Designing a minibinder against a leucine-rich repeat protein from Emiliania huxleyi

A tryptophan sits among the loops of our target, offering a broad ring and a hydrogen-bond donor in one side chain. Around it lie tyrosines, serines and positively charged residues. The target is a leucine-rich repeat domain-containing protein from Emiliania huxleyi, and we approach it with an 89-residue minibinder.

Here is the target: MFRYFFGPEKPPPPPIDPKPWDGNHRLVEVPDGTTHIPRVAFYSKACLQEVTLPSSLVYVGSSSFANCSGLRSITIPDGCSVGKYAFQHCDIRSIVLPAGLKEIRSGTFCGCYRLRKIRLPASLERIQQSAFLWCHDLNHIRLPDGLISIGRSAFAYNNKL

And here is the starting binder: MSNEIREVKFNFDVDGIEVEVTLKYTVYVTGSDIKKGFDQIVKAFEELEKNGEKVTDEHFDEVADKFMEPLLENFGPKVISDEDAEKLN

Structure prediction before any mutation:
Amino acid sequence: MFRYFFGPEKPPPPPIDPKPWDGNHRLVEVPDGTTHIPRVAFYSKACLQEVTLPSSLVYVGSSSFANCSGLRSITIPDGCSVGKYAFQHCDIRSIVLPAGLKEIRSGTFCGCYRLRKIRLPASLERIQQSAFLWCHDLNHIRLPDGLISIGRSAFAYNNKL
Amino acid sequence: MSNEIREVKFNFDVDGIEVEVTLKYTVYVTGSDIKKGFDQIVKAFEELEKNGEKVTDEHFDEVADKFMEPLLENFGPKVISDEDAEKLN
């Protein structure tokens, strides 16, 4: 029900605010208040070099940064969980995992050929199947004392480990 | 080193969702070869969503798992980075 009148010409529609994953940007700041990065949101964004994730973020979706060939580092906020294959085949050299993280899901860092070291949080209980498969440059990893399980092929074909 | 392009076709059926993926490679499977295969999964799910099909993250994850597992079992030692593939030639 409309209680007001627009003049003889229609106003333009309001602009649709683009999502941070729309387009092909080199630098992305995901807005405060964002809680979820959807599945495949930044998939194959070759120009993406830097992403700032807000403290409100609770989920990085499956394959959301897969094949981001320019993305060298990322900080995952505390309280955030990470979906399967989230960083598969990224050129990631540095990642900060959230404190309190319980699991690294299937394939999360699969094919991160340039990942040399990663600090696993003390809270980590599970490293799922293929999580670090084909991390060819990975040469050091300290497994935390509370680790309960390592999935099939989690460290397979890590030539320097 | 053979220059012949080899193909492997994968057909996945997850809860009635059918996805076909073609992996092409020569001697080694490179990151680019895997990406081209995975692109087909991403595109298939984008088209399903555009057509109004009810697909879930679990469906996507299961198809992704079914693609990646045979790569380990059948091609594991043949998988190399694009940079390392260039060094072999």

Every structure and effect we discuss is a computed prediction about the interface, and none is measured.

At the outset, the binder's first helix lies against target Tyr43, its second crosses target Ser62, Lys84 and Tyr85, and a later loop reaches target Trp134. Each round alters the best design so far, which we call the baseline.

1. We begin with valine 27 to arginine, in a binder loop that makes no lasting contact with the target. The modelled interface is plausibly as stable as before. The arginine finds no partner either, so its charge probably lies too far away to matter. We keep the valine.

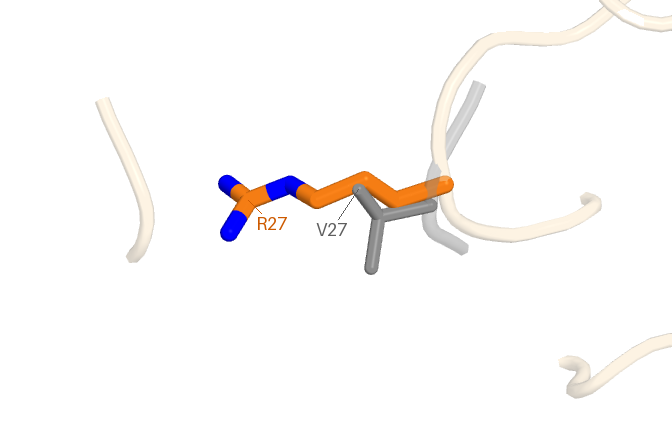
Valine 27 to arginine, with the old binder laid onto the new pose, the old side chain gray and the new one orange; target residues would be blue, but none is near enough to draw. The close-ups each come from a single predicted structure, whose polar contacts are dashed; the description keeps to bonds found in a majority of the models.

2. Next comes glutamate 49 to arginine, in the first helix, where the glutamate forms a salt bridge with target Arg39. Grafting this onto the baseline greatly loosens its predicted grip. The new arginine puts a positive charge beside Arg39, so we have most likely traded attraction for repulsion. The glutamate stays.

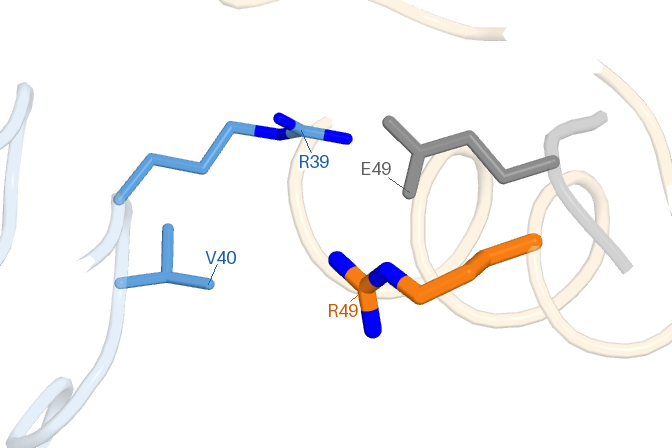
Glutamate 49 to arginine, beside target Arg39 and Val40.

3. Now we pair phenylalanine 60 to leucine with isoleucine 80 to tryptophan. The phenylalanine, in the second helix, rests against target Arg39, Val40, Ser62 and Ser63, while the loop isoleucine has no regular partner. Once both changes are made, the binder is expected to hold on far more loosely. The leucine retains only Arg39, and the tryptophan reaches target His89 and Trp134. A smaller side chain may underfill the space at 60, though the tryptophan could share the blame. We keep neither.

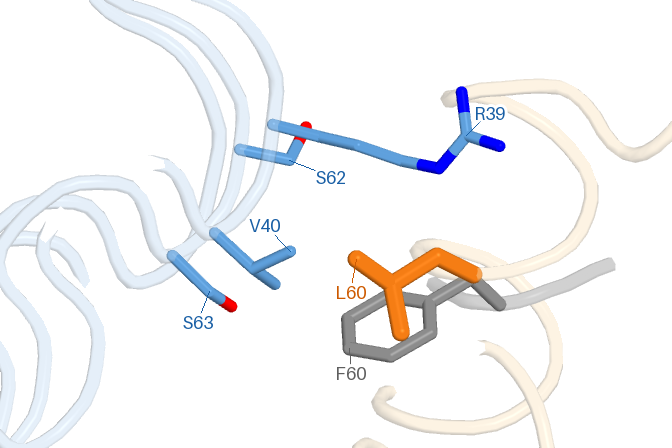
Phenylalanine 60 to leucine, with target Arg39, Val40, Ser62 and Ser63.

4. Take aspartate 39 to phenylalanine together with proline 77 to tyrosine. The binder's aspartate hydrogen-bonds to target Tyr43 through both backbone and side chain; the proline, in the second helix, has no stable contact. If these are introduced, predicted binding weakens sharply. The phenylalanine keeps the backbone bond and leans on Tyr43, but its ring cannot supply the side-chain bond. The new tyrosine finds no partner. The lost bond may matter, but we cannot separate the changes, and both are dropped.

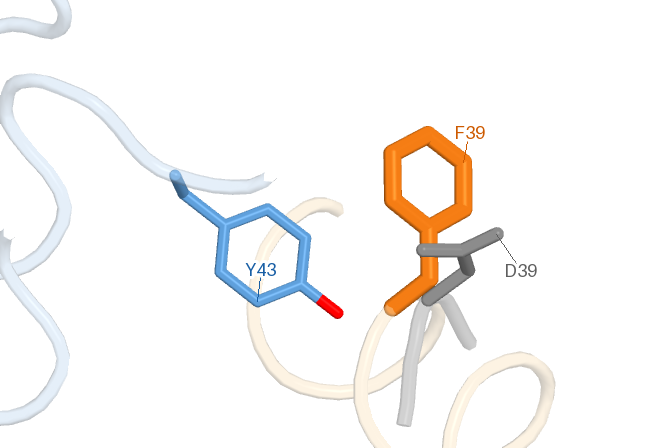
Aspartate 39 to phenylalanine, next to target Tyr43.

5. This round combines glycine 31 to serine with aspartate 39 to lysine, both in the first helix. The glycine just grazes target His89 and Tyr113, and the aspartate has its bonds to Tyr43. This variant is predicted to bind much less strongly than the baseline. The serine hydrogen-bonds to Tyr113 and touches Trp134, but the lysine keeps only the backbone bond, and binder Phe38 comes away from Tyr43. Those losses may outweigh the gains, though either change could be responsible. The baseline stands.

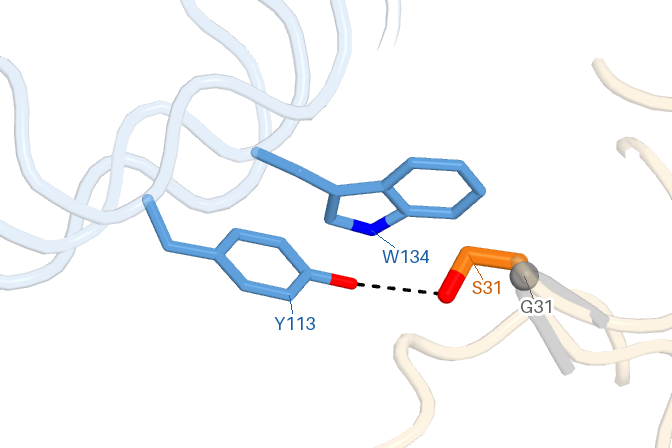
Glycine 31 to serine, with target Tyr113 and Trp134 and the old binder laid onto the new pose.

6. We try aspartate 39 to glutamate with leucine 72 to glutamate. The aspartate is bonded to Tyr43, and the leucine, in the second helix, only brushes target Leu133 and Ser153. Carrying both, the binder is about unchanged in predicted binding. Glu39 gives up Tyr43 and hydrogen-bonds to target Ser44. Glu72 lies against Leu133, Trp134 and Ser153, hydrogen-bonds to that serine, and forms a salt bridge with target Arg152. A gain at one position may cancel a loss at the other, or both may be neutral. Neither is carried forward.

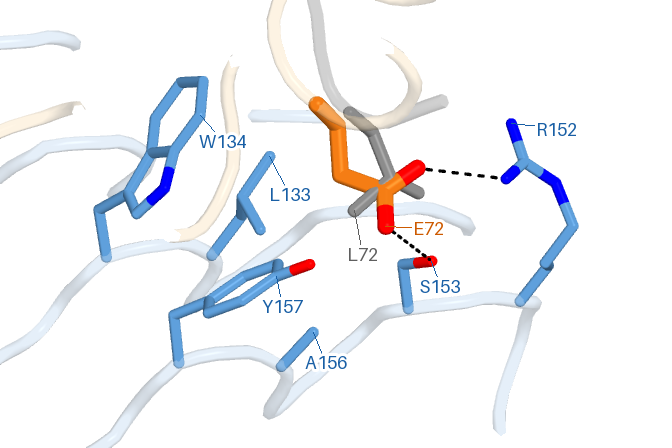
Leucine 72 to glutamate, among target Leu133, Trp134, Arg152 and Ser153.

7. Here we change phenylalanine 38 to glutamine, in the first helix, where the ring sits against target Tyr43. The modelled interface is plausibly less stable. The glutamine hydrogen-bonds to target Gln88, and the backbone of binder Gly76 bonds to target Tyr157, but position 38 no longer packs against Tyr43. The aromatic contact seems worth more than these polar ones, and we keep the phenylalanine.

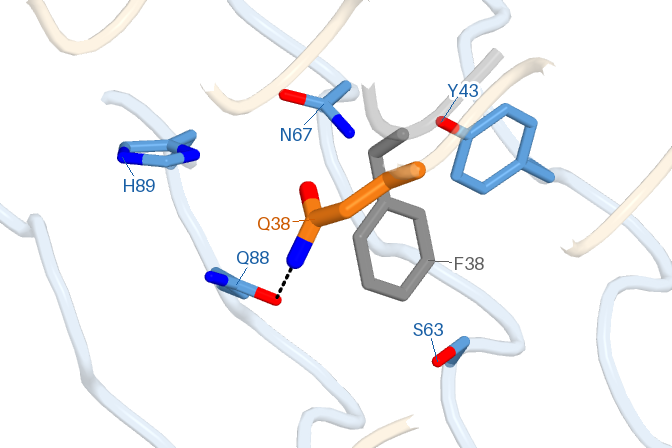
Phenylalanine 38 to glutamine, with target Tyr43 and Gln88 among its neighbours.

8. Consider proline 77 to tryptophan, where the proline has no consistent target contact. Grafting it onto the baseline loosens the predicted grip. The tryptophan makes no lasting contact either, so the contacts do not explain this result. Perhaps a bulky ring disturbs the binder's local shape, which would also fit the tyrosine in round 4. The proline remains.

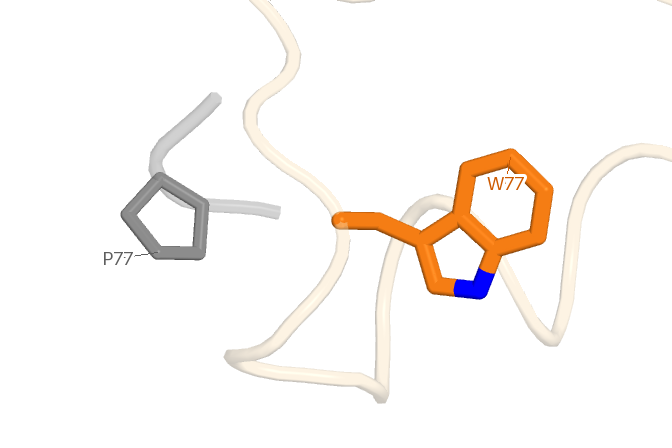
Proline 77 to tryptophan, with the old binder laid onto the new pose and no target residue near enough to draw.

9. We turn to methionine 68 to tyrosine, in the second helix, where the methionine rests on target Tyr85. Once this is made, the binder is expected to grip more tightly. The tyrosine keeps Tyr85, extends to target Gln88, His89, Cys110 and Trp134, and hydrogen-bonds to Gln88 and His89. A ring tipped with a hydroxyl apparently suits this partly aromatic, partly polar patch. This design becomes our baseline.

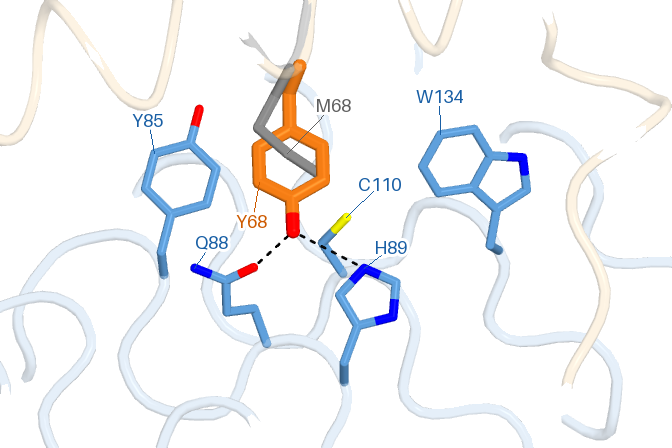
Methionine 68 to tyrosine, amid target Tyr85, Gln88, His89, Cys110 and Trp134.

10. Now we make aspartate 39 to lysine alone, replacing the residue whose backbone and side chain bond to Tyr43. If it is introduced, predicted binding weakens. The lysine keeps the backbone bond and lies along Tyr43, but the side-chain bond disappears, and binder Phe60 loses touch with target Ser63. The short acid probably places a hydrogen-bond acceptor just where Tyr43 can use it; no replacement we have seen reproduces that bond. We retain the aspartate.

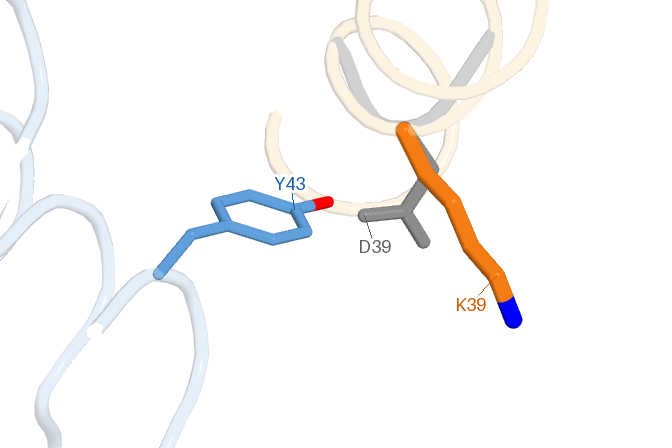
Aspartate 39 to lysine, alongside target Tyr43.

11. We pair serine 81 to tryptophan with glutamate 83 to tyrosine. The loop serine touches target Tyr113, and the glutamate, in the third helix, forms a salt bridge with target Arg114. The variant is computed to bind far less strongly. The tryptophan meets target His89, Gly111, Trp134 and His136, while the tyrosine settles on Tyr113. The salt bridge is gone, and several contacts along the other helices shift. Lost charge pairing, added bulk or both could be the cause, and we discard the pair.

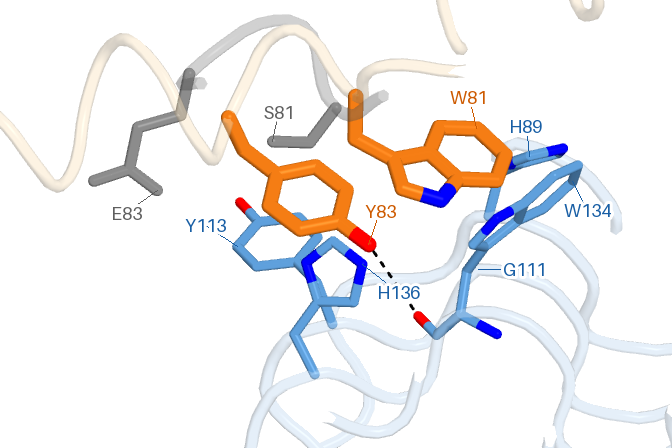
Serine 81 to tryptophan and glutamate 83 to tyrosine, with target His89, Tyr113, Trp134 and His136 and the old binder laid onto the new pose.

12. Next is phenylalanine 38 to leucine. In this baseline, the ring touches both Tyr43 and Gln88 of the target. Carrying leucine, the binder is impaired in predicted binding. The leucine has the same neighbours, so their identity cannot explain the drop. Taken with the glutamine result, it suggests that a broad, flat ring fits here better than a smaller side chain, even a hydrophobic one. Phe38 stays.

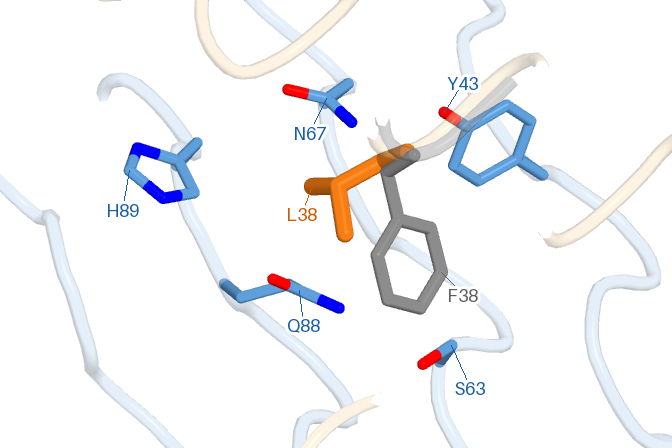
Phenylalanine 38 to leucine, near target Tyr43 and Gln88.

13. We combine phenylalanine 10 to tryptophan with leucine 72 to glutamate. The phenylalanine, in the binder's first strand, has no steady partner on the target; the leucine now rests on target Leu133 and Tyr157. The modelled interface is plausibly more stable. Glu72 keeps those neighbours and adds Trp134, a salt bridge to Arg152 and a hydrogen bond to Ser153, while Trp10 stays out of the interface. The glutamate offers the likelier explanation, but it is never tested alone, and its pairing in round 6 brings no net gain. Both changes enter the baseline.

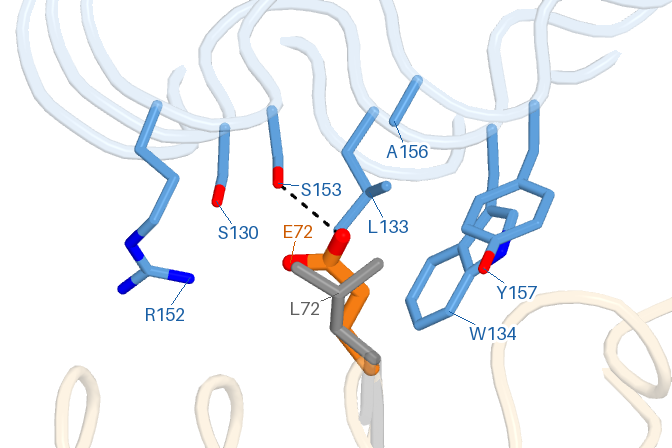
Leucine 72 to glutamate, with target Leu133, Trp134, Arg152, Ser153 and Tyr157.

14. Now take glycine 76 to tryptophan, in the second helix, where the glycine's backbone hydrogen-bonds to target Trp134. Grafting this onto the baseline greatly loosens its predicted grip. The new ring touches Tyr157, but the backbone bond is lost, and binder Glu72 comes away from Leu133, Trp134 and Tyr157. Having no side chain probably lets glycine approach closely, whereas tryptophan wedges the surfaces apart. We keep the glycine.

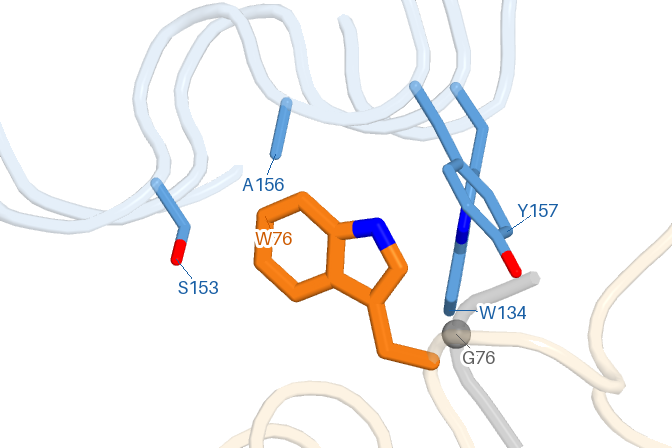
Glycine 76 to tryptophan, near target Trp134 and Tyr157.

15. We make proline 77 to glutamate, with the proline now lying against target Tyr157. Once this is done, the binder is expected to grip about as tightly as the baseline. The glutamate preserves that contact and adds none. Proline itself therefore seems dispensable, and a flexible side chain may be easier to accommodate than a large ring. The baseline is left as it is.

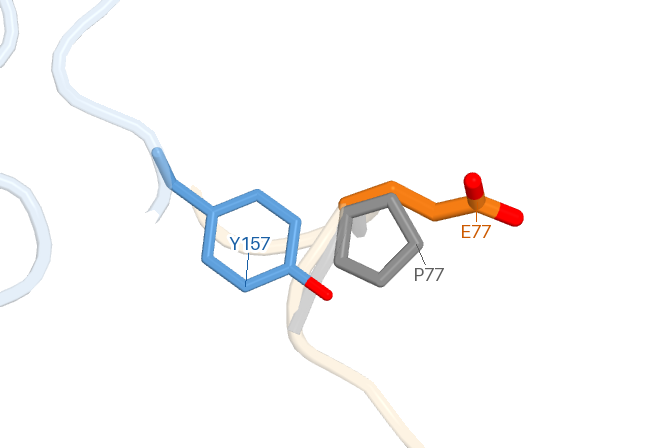
Proline 77 to glutamate, against target Tyr157.

16. We put phenylalanine 38 to glutamine together with aspartate 61 to leucine. The phenylalanine sits against Tyr43, and the aspartate, in the second helix, hydrogen-bonds to target Ser62 and touches target Lys84. If both are introduced, predicted binding weakens greatly. Gln38 exchanges Tyr43 for hydrogen bonds to target Asn67 and Gln88, while Leu61 keeps its neighbours but cannot bond to Ser62. The glutamine is already unfavorable alone, and removing an acid beside Lys84 may add to the cost. Neither is kept.

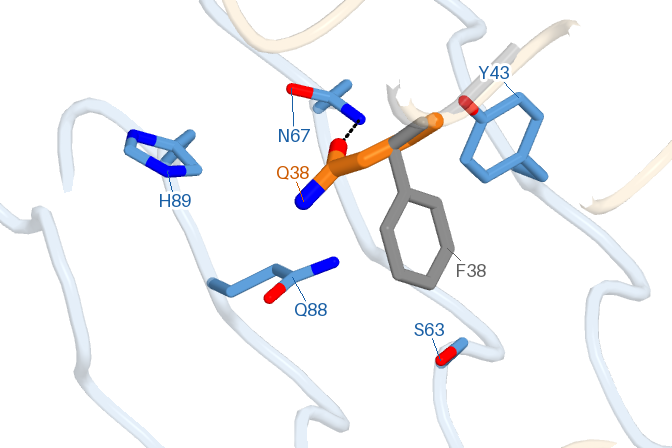
Phenylalanine 38 to glutamine, with target Tyr43, Asn67 and Gln88.

The best design overall is the one from round 13, carrying methionine 68 to tyrosine, phenylalanine 10 to tryptophan and leucine 72 to glutamate. Its interface is modelled with confidence, and it is predicted to bind far better than the starting design.

Here is its sequence: MSNEIREVKWNFDVDGIEVEVTLKYTVYVTGSDIKKGFDQIVKAFEELEKNGEKVTDEHFDEVADKFYEPLEENFGPKVISDEDAEKLN

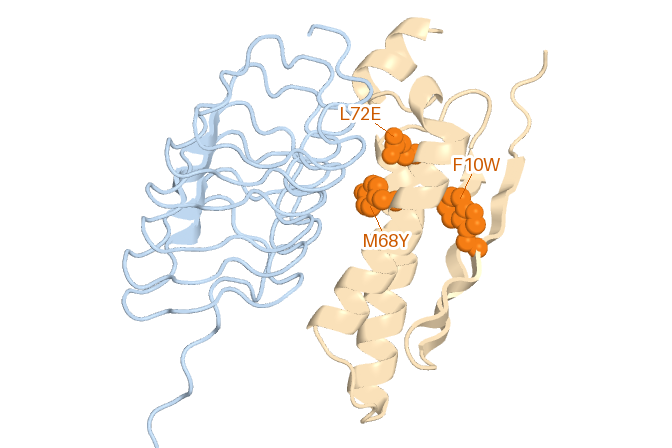
The whole final complex, with the target pale blue, the binder pale orange and the side chains that differ from the start shown as orange spheres.

So what does this target want? The predictions favor aromatic side chains at the heart of the interface. Binder Tyr68 spans target Tyr85 to Trp134 while hydrogen-bonding to Gln88 and His89, and binder Phe38 sits against target Tyr43. Less certainly, they favor binder Phe60 over target Arg39 and Val40.

They also favor well-placed acids, most clearly binder Glu49 opposite target Arg39 and binder Asp39 bonded to target Tyr43. Binder Glu72 at target Arg152, Glu83 at Arg114 and Asp61 at Ser62 fit that picture, though the evidence comes only from paired changes. Position 76 appears to need the close backbone approach that glycine allows.

The predictions argue against a positive charge facing target Arg39, smaller side chains at binder position 38, and bulky rings at 76 or 77. A new contact is worth pursuing when it leaves the existing packing, hydrogen bonds and salt bridges in place.